Side chains at the interface of a minibinder and a bacterial esterase

A lone arginine stood among the acidic side chains, lysines and tyrosines of the site we will look at. The site consisted mostly of loops and belonged to an esterase from the bacterial candidate phyla, possibly one domain of a larger protein. Every structure and binding outcome here came from computation rather than experiment.

The target sequence was: MKQVIFIHGYTSSPNKKKYQIIAQELKKAGVSCSIPALPGGEYPHIKQWLEIINREVKNSKYPVVLVGHSLGTRAALLYLDKFGKKVDTVILIASFNNDCKLNRGRRDEYYPDFFDYAIDIEKVKKLANQFIVVHSKDDDSIDYSQGQRIAKELGAQLITYDHMGHFAGEEKAAENAKVFLKIVQSVL

The starting minibinder, 64 residues long, was: QPPVDPGDNGQVVIAIRELRRALAEGDPEYAAKAARRVKRYYPYATPANQADGDRALDEWRASQ

The two are predicted to dock like this:
């Protein structure tokens, strides 16, 4: 009854073992999902990502569940802010907060246009029936405090893990997929 | 050895670059984060990038 759209992170793809496991399990459960390949590799651009996300959302015949991971969380929120499309649920796994000030990290060097402006939180929070933020306390790529902050701003449920890191890496594909599936299935 | 994953291999290359930059800039917190990313993605990187990762981690440990 719902369309689940996964928005993968930086240098990720639908071909990652994690997403293959997720797609197989959702298919077995009769759940419609898509995992679009988002372009750019090492130097992605938000405009290209948003065009693809918009095509996936517009093509859905069902209420949409957006599931962003890492850089994909930022893309999901920017999509809602720019396109104003209401969705059923937004799940943000290992999320950035809404701070767009410069830093000397990957944000400024590899994907700066994802942070050209802060989203309008008051607008965006009205564009889904619910927001869920999932973050691990030991995330060494995006500090847990960023997940806490965006969850508070969105009025989201915050689901905390202690030892899932950034929910990434092919070595932990099965473990990561189980978490993604648990959260997605809780909103179906 | 597990098969090479192009995505994880690319992450190792980027993390090594970030680690060496952080060491050159004297940014130990960023260096430690980059070192953890090298380790996270290491198992599915190419042998050449694993070897470079080992050297970068040695450089990081020596800076401690």
């Amino acid at each position: 009854m719902k369309q689940v759209i996964f928005i993968h992170g930086y240098t990720s793809s639908p071909n990652k073992k994690k997403y293959q496991i997720i797609a197989q399990e959702l298919k077995k459960a009769g759940v419609s999902c898509s995992i679009p390949a988002l372009p750019g590799g090492e130097y992605p651009h938000i405009k290209q990502w948003l065009e693809i996300i918009n095509r996936e959302v517009k093509n859905s015949k069902y209420p949409v569940v957006l599931v962003g991971h890492s850089l994909g969380t930022r893309a999901a929120l920017l999509y809602l802010d720019k396109f104003g499309k209401k969705v059923d649920t937004v799940i943000l796994i290992a999320s950035f907060n809404n701070d767009c000030k410069l830093n000397r990290g990957r944000r400024d060097e590899y994907y700066p246009d994802f942070f050209d402006y802060a989203i309008d939180i008051e607008k965006v929070k009205k564009l889904a029936n619910q927001f869920i933020v999932v973050h691990s306390k030991d995330d060494d790529s995006i500090d847990y405090s960023q997940g806490q902050r965006i969850a508070k701003e969105l009025g989201a449920q915050l689901i905390t893990y202690d030892h899932m890191g950034h929910f990434a890496g092919e070595e932990k594909a099965a473990e990561n997929a189980k978490v993604f599936l648990k959260i997605v299935q809780s909103v179906l | 050895q597990p098969p090479v994953d192009p995505g994880d291999n690319g992450q190792v290359v980027i993390a090594i670059r970030e680690l060496r930059r952080a060491l050159a800039e004297g940014d130990p917190e960023y260096a430690a984060k980059a070192a953890r990313r090298v380790k996270r993605y290491y198992p599915y990187a190419t042998p050449a990038n694993q070897a470079d990762g080992d050297r970068a981690l040695d450089e990081w440990r020596a800076s401690q």

The binder presented two helices. The first, with the loop before it, ran from the target's K16 past Y110 to E109 and that arginine, R106. The second, with the loop after it, faced the target's D140 to D143 and A168 to E171. Each candidate was made from the current lead, initially this design.

We began with D5→K and D8→N. Both binder aspartates formed salt bridges with the target's K16, and D8 also hydrogen-bonded to the backbone of its E170. Following these mutations, the target was predicted to be bound worse than by the current lead. No reliable pose emerged. Removing two negative charges beside a lysine and adding a positive one probably hurt, though neither mutation was tested alone.

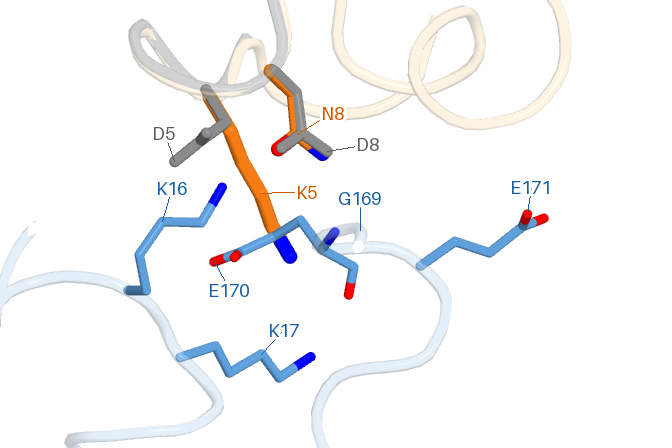
D5→K and D8→N are overlaid on the earlier pose, with old side chains gray, new ones orange, and target residues, including K16 and E170, blue. In every panel, a dashed line is a polar contact in that particular model; some don't hold up in repeat predictions, and the text doesn't count them.

Next came I14→V and P43→V. On the first helix, I14 rested against the target's Y10, E42 and Y110, while the loop residue P43 grazed its E171. Against the target, this form performed about on a par with the current lead in the prediction, and was set aside. V14 lost Y10 while V43 settled against E171, and the binder's K33 lost its salt bridge to the target's D143.

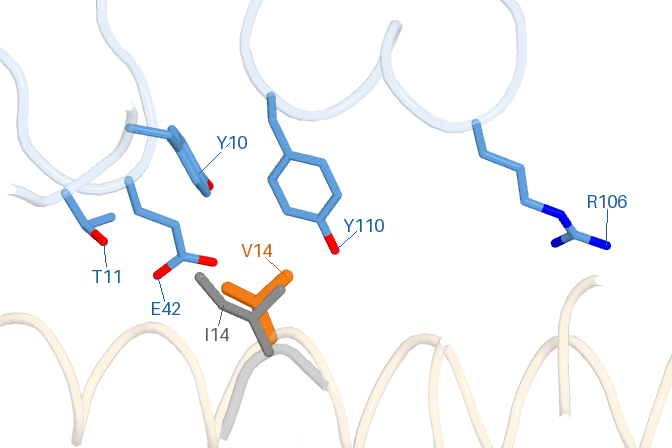
I14→V is shown with the target's Y10, E42 and Y110.

D5→Y replaced the loop aspartate that paired with the target's K16 and lay near its E170. Its computed effect was to reduce binding relative to the current lead. The binder's placement became uncertain, suggesting that attraction to the lysine was worth more than relief from the nearby glutamate.

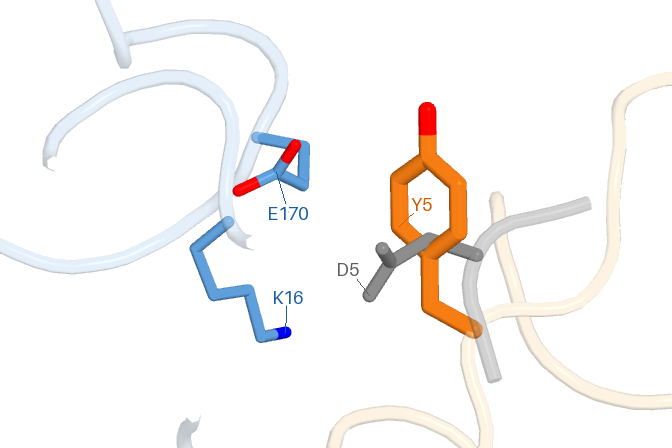
D5→Y is shown beside the target's K16 and E170.

Y44→K changed a loop tyrosine that lay against the target's E170 and E171. Following this mutation, predicted binding was worse than the current lead's, and the pose was unresolved. Lysine offered a complementary charge, but a broad ring apparently suited those glutamates better.

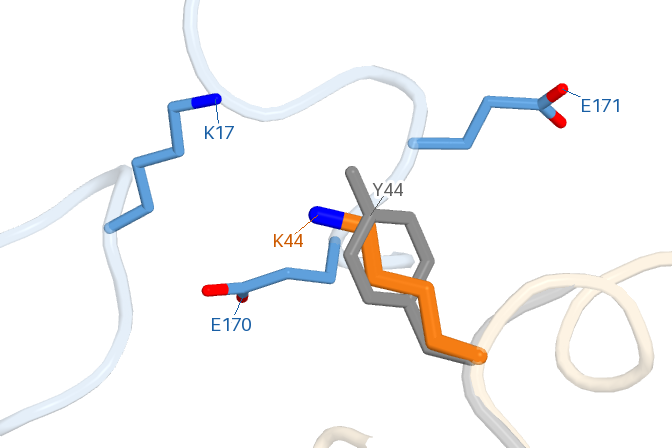
Y44→K is overlaid on the earlier pose near the target's K17, E170 and E171.

Then I14→V was tried alone, shortening the side chain that met the target's Y10, E42 and Y110. This form was predicted to perform better than the current lead, and replaced it. V14 kept E42 and Y110, while the binder's E18 gained packing and a hydrogen bond with Y110, and its R37 no longer sat near the target's like-charged R106. The gain may have come from that resettling, which P43→V had perhaps offset earlier.

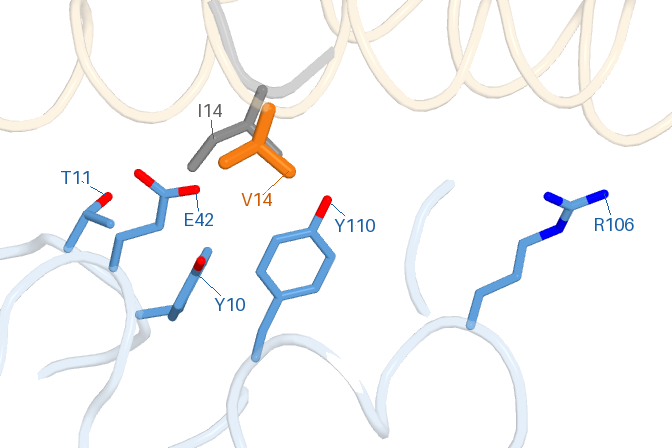
I14→V is shown among the target's Y10, E42, R106 and Y110.

R37→K altered a second-helix arginine that only brushed the target's S141. What it did to modelled binding, relative to the current lead, was reduce it greatly. No dependable pose remained. The charge was conserved, and so slight a contact did not explain the loss.

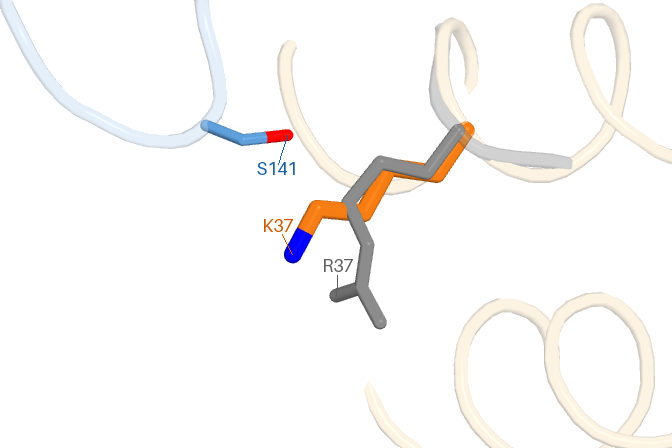
R37→K is shown beside the target's S141.

E25→R and R40→N came together. On the first helix, E25 formed a salt bridge with the target's R106; on the second, R40 hydrogen-bonded to its S141. Following these mutations, the target was expected to be bound far better, and this candidate became the current lead. R25 had no lasting target contact, whereas N40 hydrogen-bonded to the target's K172 and A168 backbone. The binder's K33 and R37 also gained contacts with the target's D140, and R37 packed against S141. A short amide, able to donate and accept hydrogen bonds, may have seated the helix better, but the credit belonged to the pair.

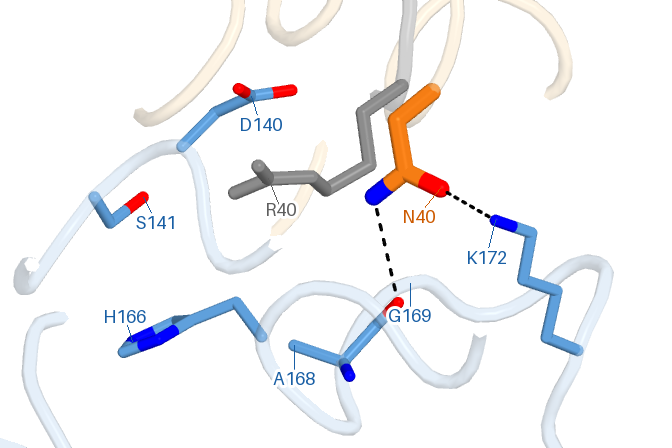
R40→N is shown with the target's S141, A168 and K172.

E18→L replaced a first-helix glutamate that paired with the target's R106. Against the target, this form was computed to perform far worse than the current lead. It could not be placed reliably, plausibly because leucine offered the arginine no countercharge.

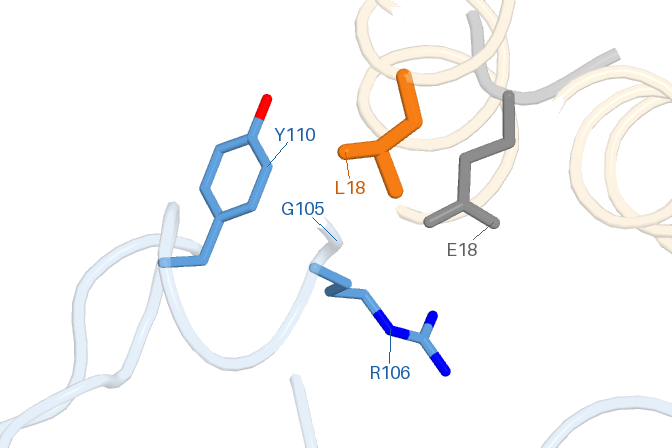
E18→L is shown near the target's R106 and Y110.

R17→M and K33→H changed both helices. R17 formed a salt bridge with the target's E109 and a hydrogen bond with Y110, while K33 lay against its D140 and paired with D143. The predicted effect was a large drop in binding from the current lead, with no settled pose. Losing positive charge at two acidic patches was a likely cause, though the contributions could not be separated.

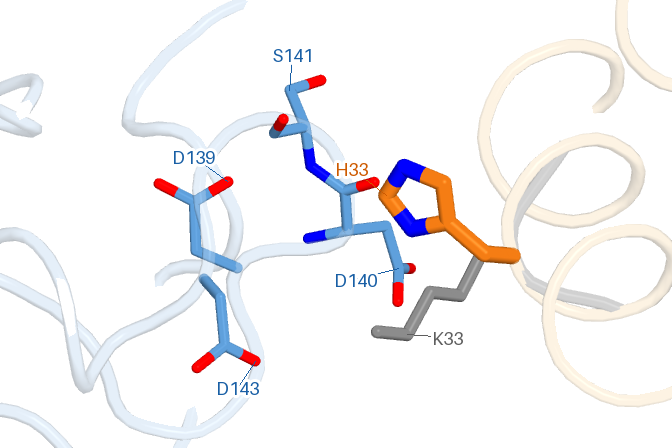
K33→H is overlaid on the earlier pose beside the target's D140 and D143.

Y41→R exchanged a second-helix ring that covered the target's A168 and G169. Following this mutation, modelled binding was far worse than the current lead's, and the pose was uncertain. Such small residues leave backbone exposed, which probably suited a flat ring better than a flexible, charged chain.

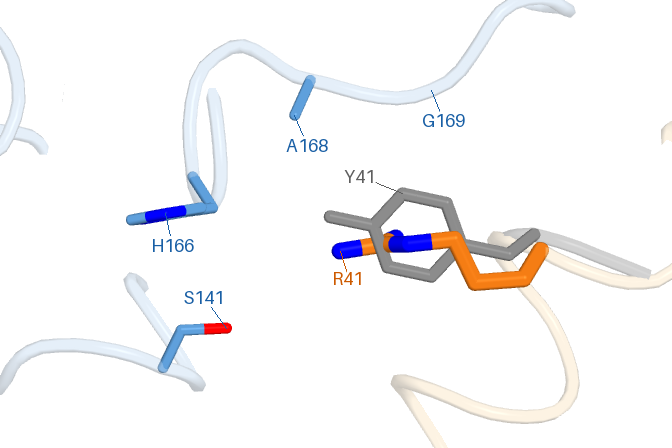
Y41→R is overlaid on the earlier pose near the target's A168 and G169.

G7→S added a side chain to the first helix where its backbone hydrogen-bonded to the target's T11. This form performed far worse than the current lead in the prediction. S7 hydrogen-bonded to the T11 backbone and touched the target's K16, so the contacts gave no clear explanation. Perhaps even serine crowded this close approach.

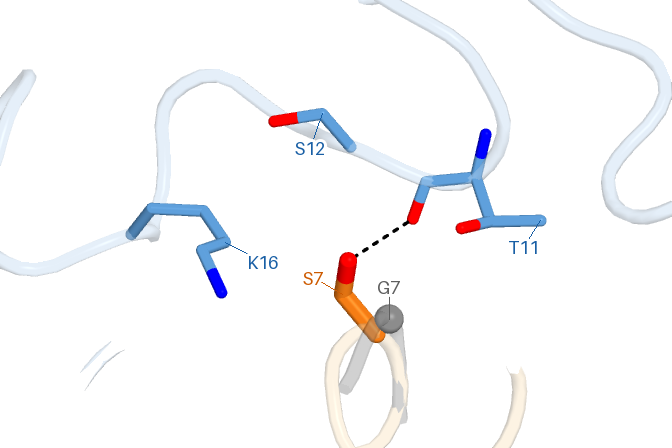
G7→S is shown with the target's T11, S12 and K16.

D8→F and R21→H both altered the first helix. D8 engaged the target's K16 and E170, and R21 paired with its E109. What this variant did to expected binding was lower it sharply from the current lead. No convincing pose was found, possibly because two salt bridges were removed and a bulky ring entered a polar spot.

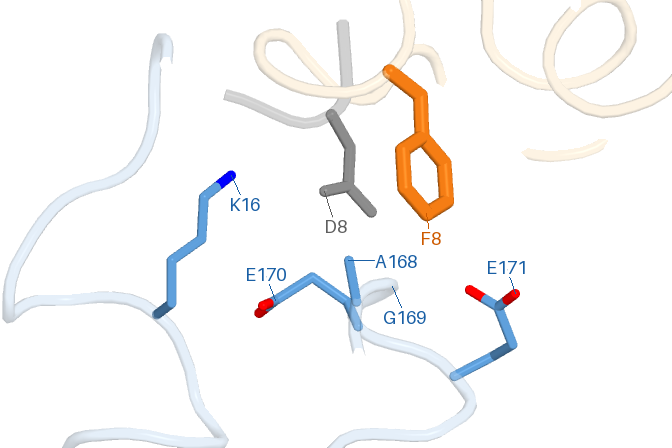
D8→F is shown near the target's K16, G169 and E170.

G7→H and R21→K changed the glycine beside the target's T11 and the arginine paired with its E109. Following these mutations, the target was predicted to be bound far worse than by the current lead. The pose was again unresolved. Since lysine kept the charge and serine had already fared poorly at position 7, histidine's bulk was the likelier, though unproven, cause.

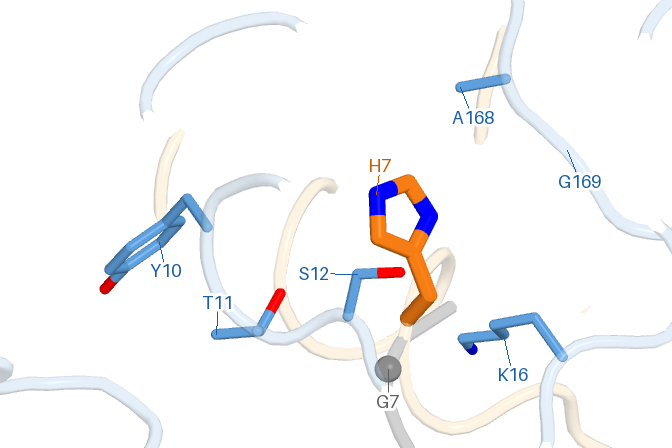
G7→H is shown among the target's Y10, T11 and K16.

G10→K and V14→I enlarged two first-helix residues. G10 scarcely reached the target's E42, and V14 leaned on its Y110. Against the target, this form was predicted to perform better, and it became the current lead. K10 packed against the target's T11, and I14 met both Y10 and Y110. The binder's Q11 regained a hydrogen bond to T11 as G7 lost its own. Valine had been preferred earlier, so either the best size at position 14 depended on its surroundings or K10 outweighed a cost.

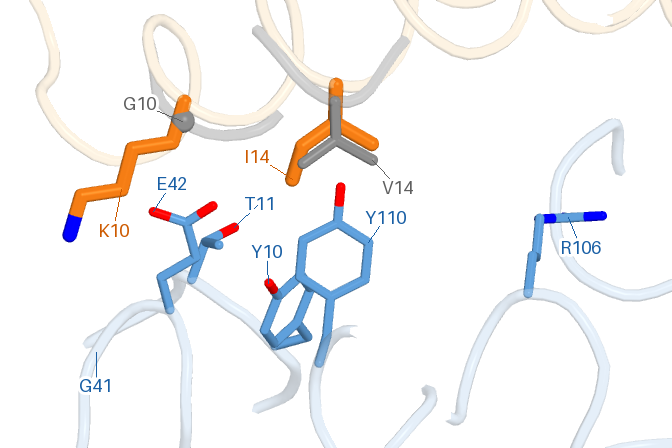
G10→K and V14→I are shown with the target's Y10, T11, E42 and Y110.

R21→H and K33→R changed the partners of the target's E109 and D143, respectively, with K33 also touching D140. Their computed effect on binding was essentially nothing, and the current lead stayed. R33 preserved the lysine's contacts, while H21 made no steady ones. The salt bridge at position 21 thus looked dispensable here, unless R33 compensated. That pointed tentatively to D8→F in the earlier pairing with R21→H.

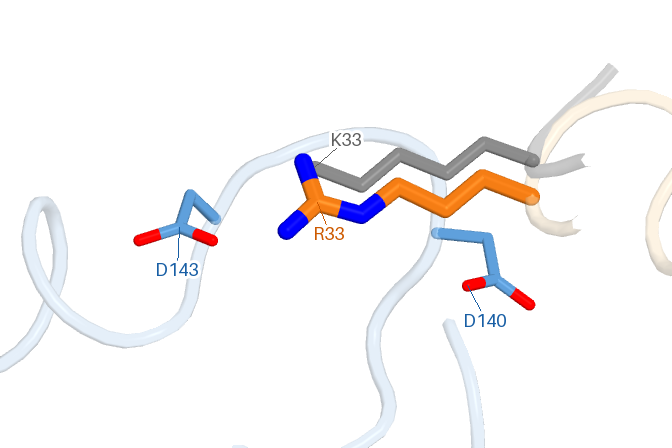
K33→R is shown beside the target's D140 and D143.

The best design overall carried G10→K, E25→R and R40→N, with isoleucine restored at position 14. It had a confidently modelled interface and was predicted to bind far better than the start.

Its sequence was: QPPVDPGDNKQVVIAIRELRRALARGDPEYAAKAARRVKNYYPYATPANQADGDRALDEWRASQ

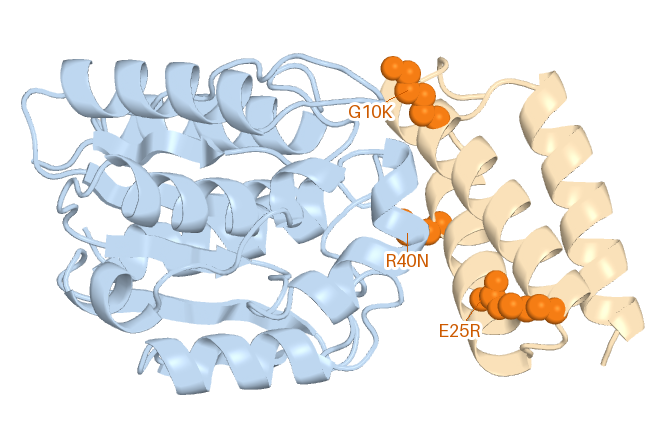
The final complex is shown with the target pale blue, the binder pale orange, and side chains that differ from the start as orange spheres.

So what did this target want? Along the binder's first helix and preceding loop, the predictions favored acids at 5 and 8 for the target's K16, glutamate at 18 for its R106, glycine at 7, and a branched hydrophobic residue at 14 against its Y110. Lysine at 10 was favored together with isoleucine at 14. Positive charges at binder positions 17 and 33, facing the target's E109 and D143, were supported as a pair.

On the second helix and following loop, the predictions favored arginine at 37, asparagine at 40 (tested only alongside arginine at 25), and tyrosines at 41 and 44 over the target's A168 to E171 loop. They disfavored adding a side chain at 7, removing those acids, swapping arginine for lysine at 37, and trading either ring for a positive charge, even beside the target's glutamates.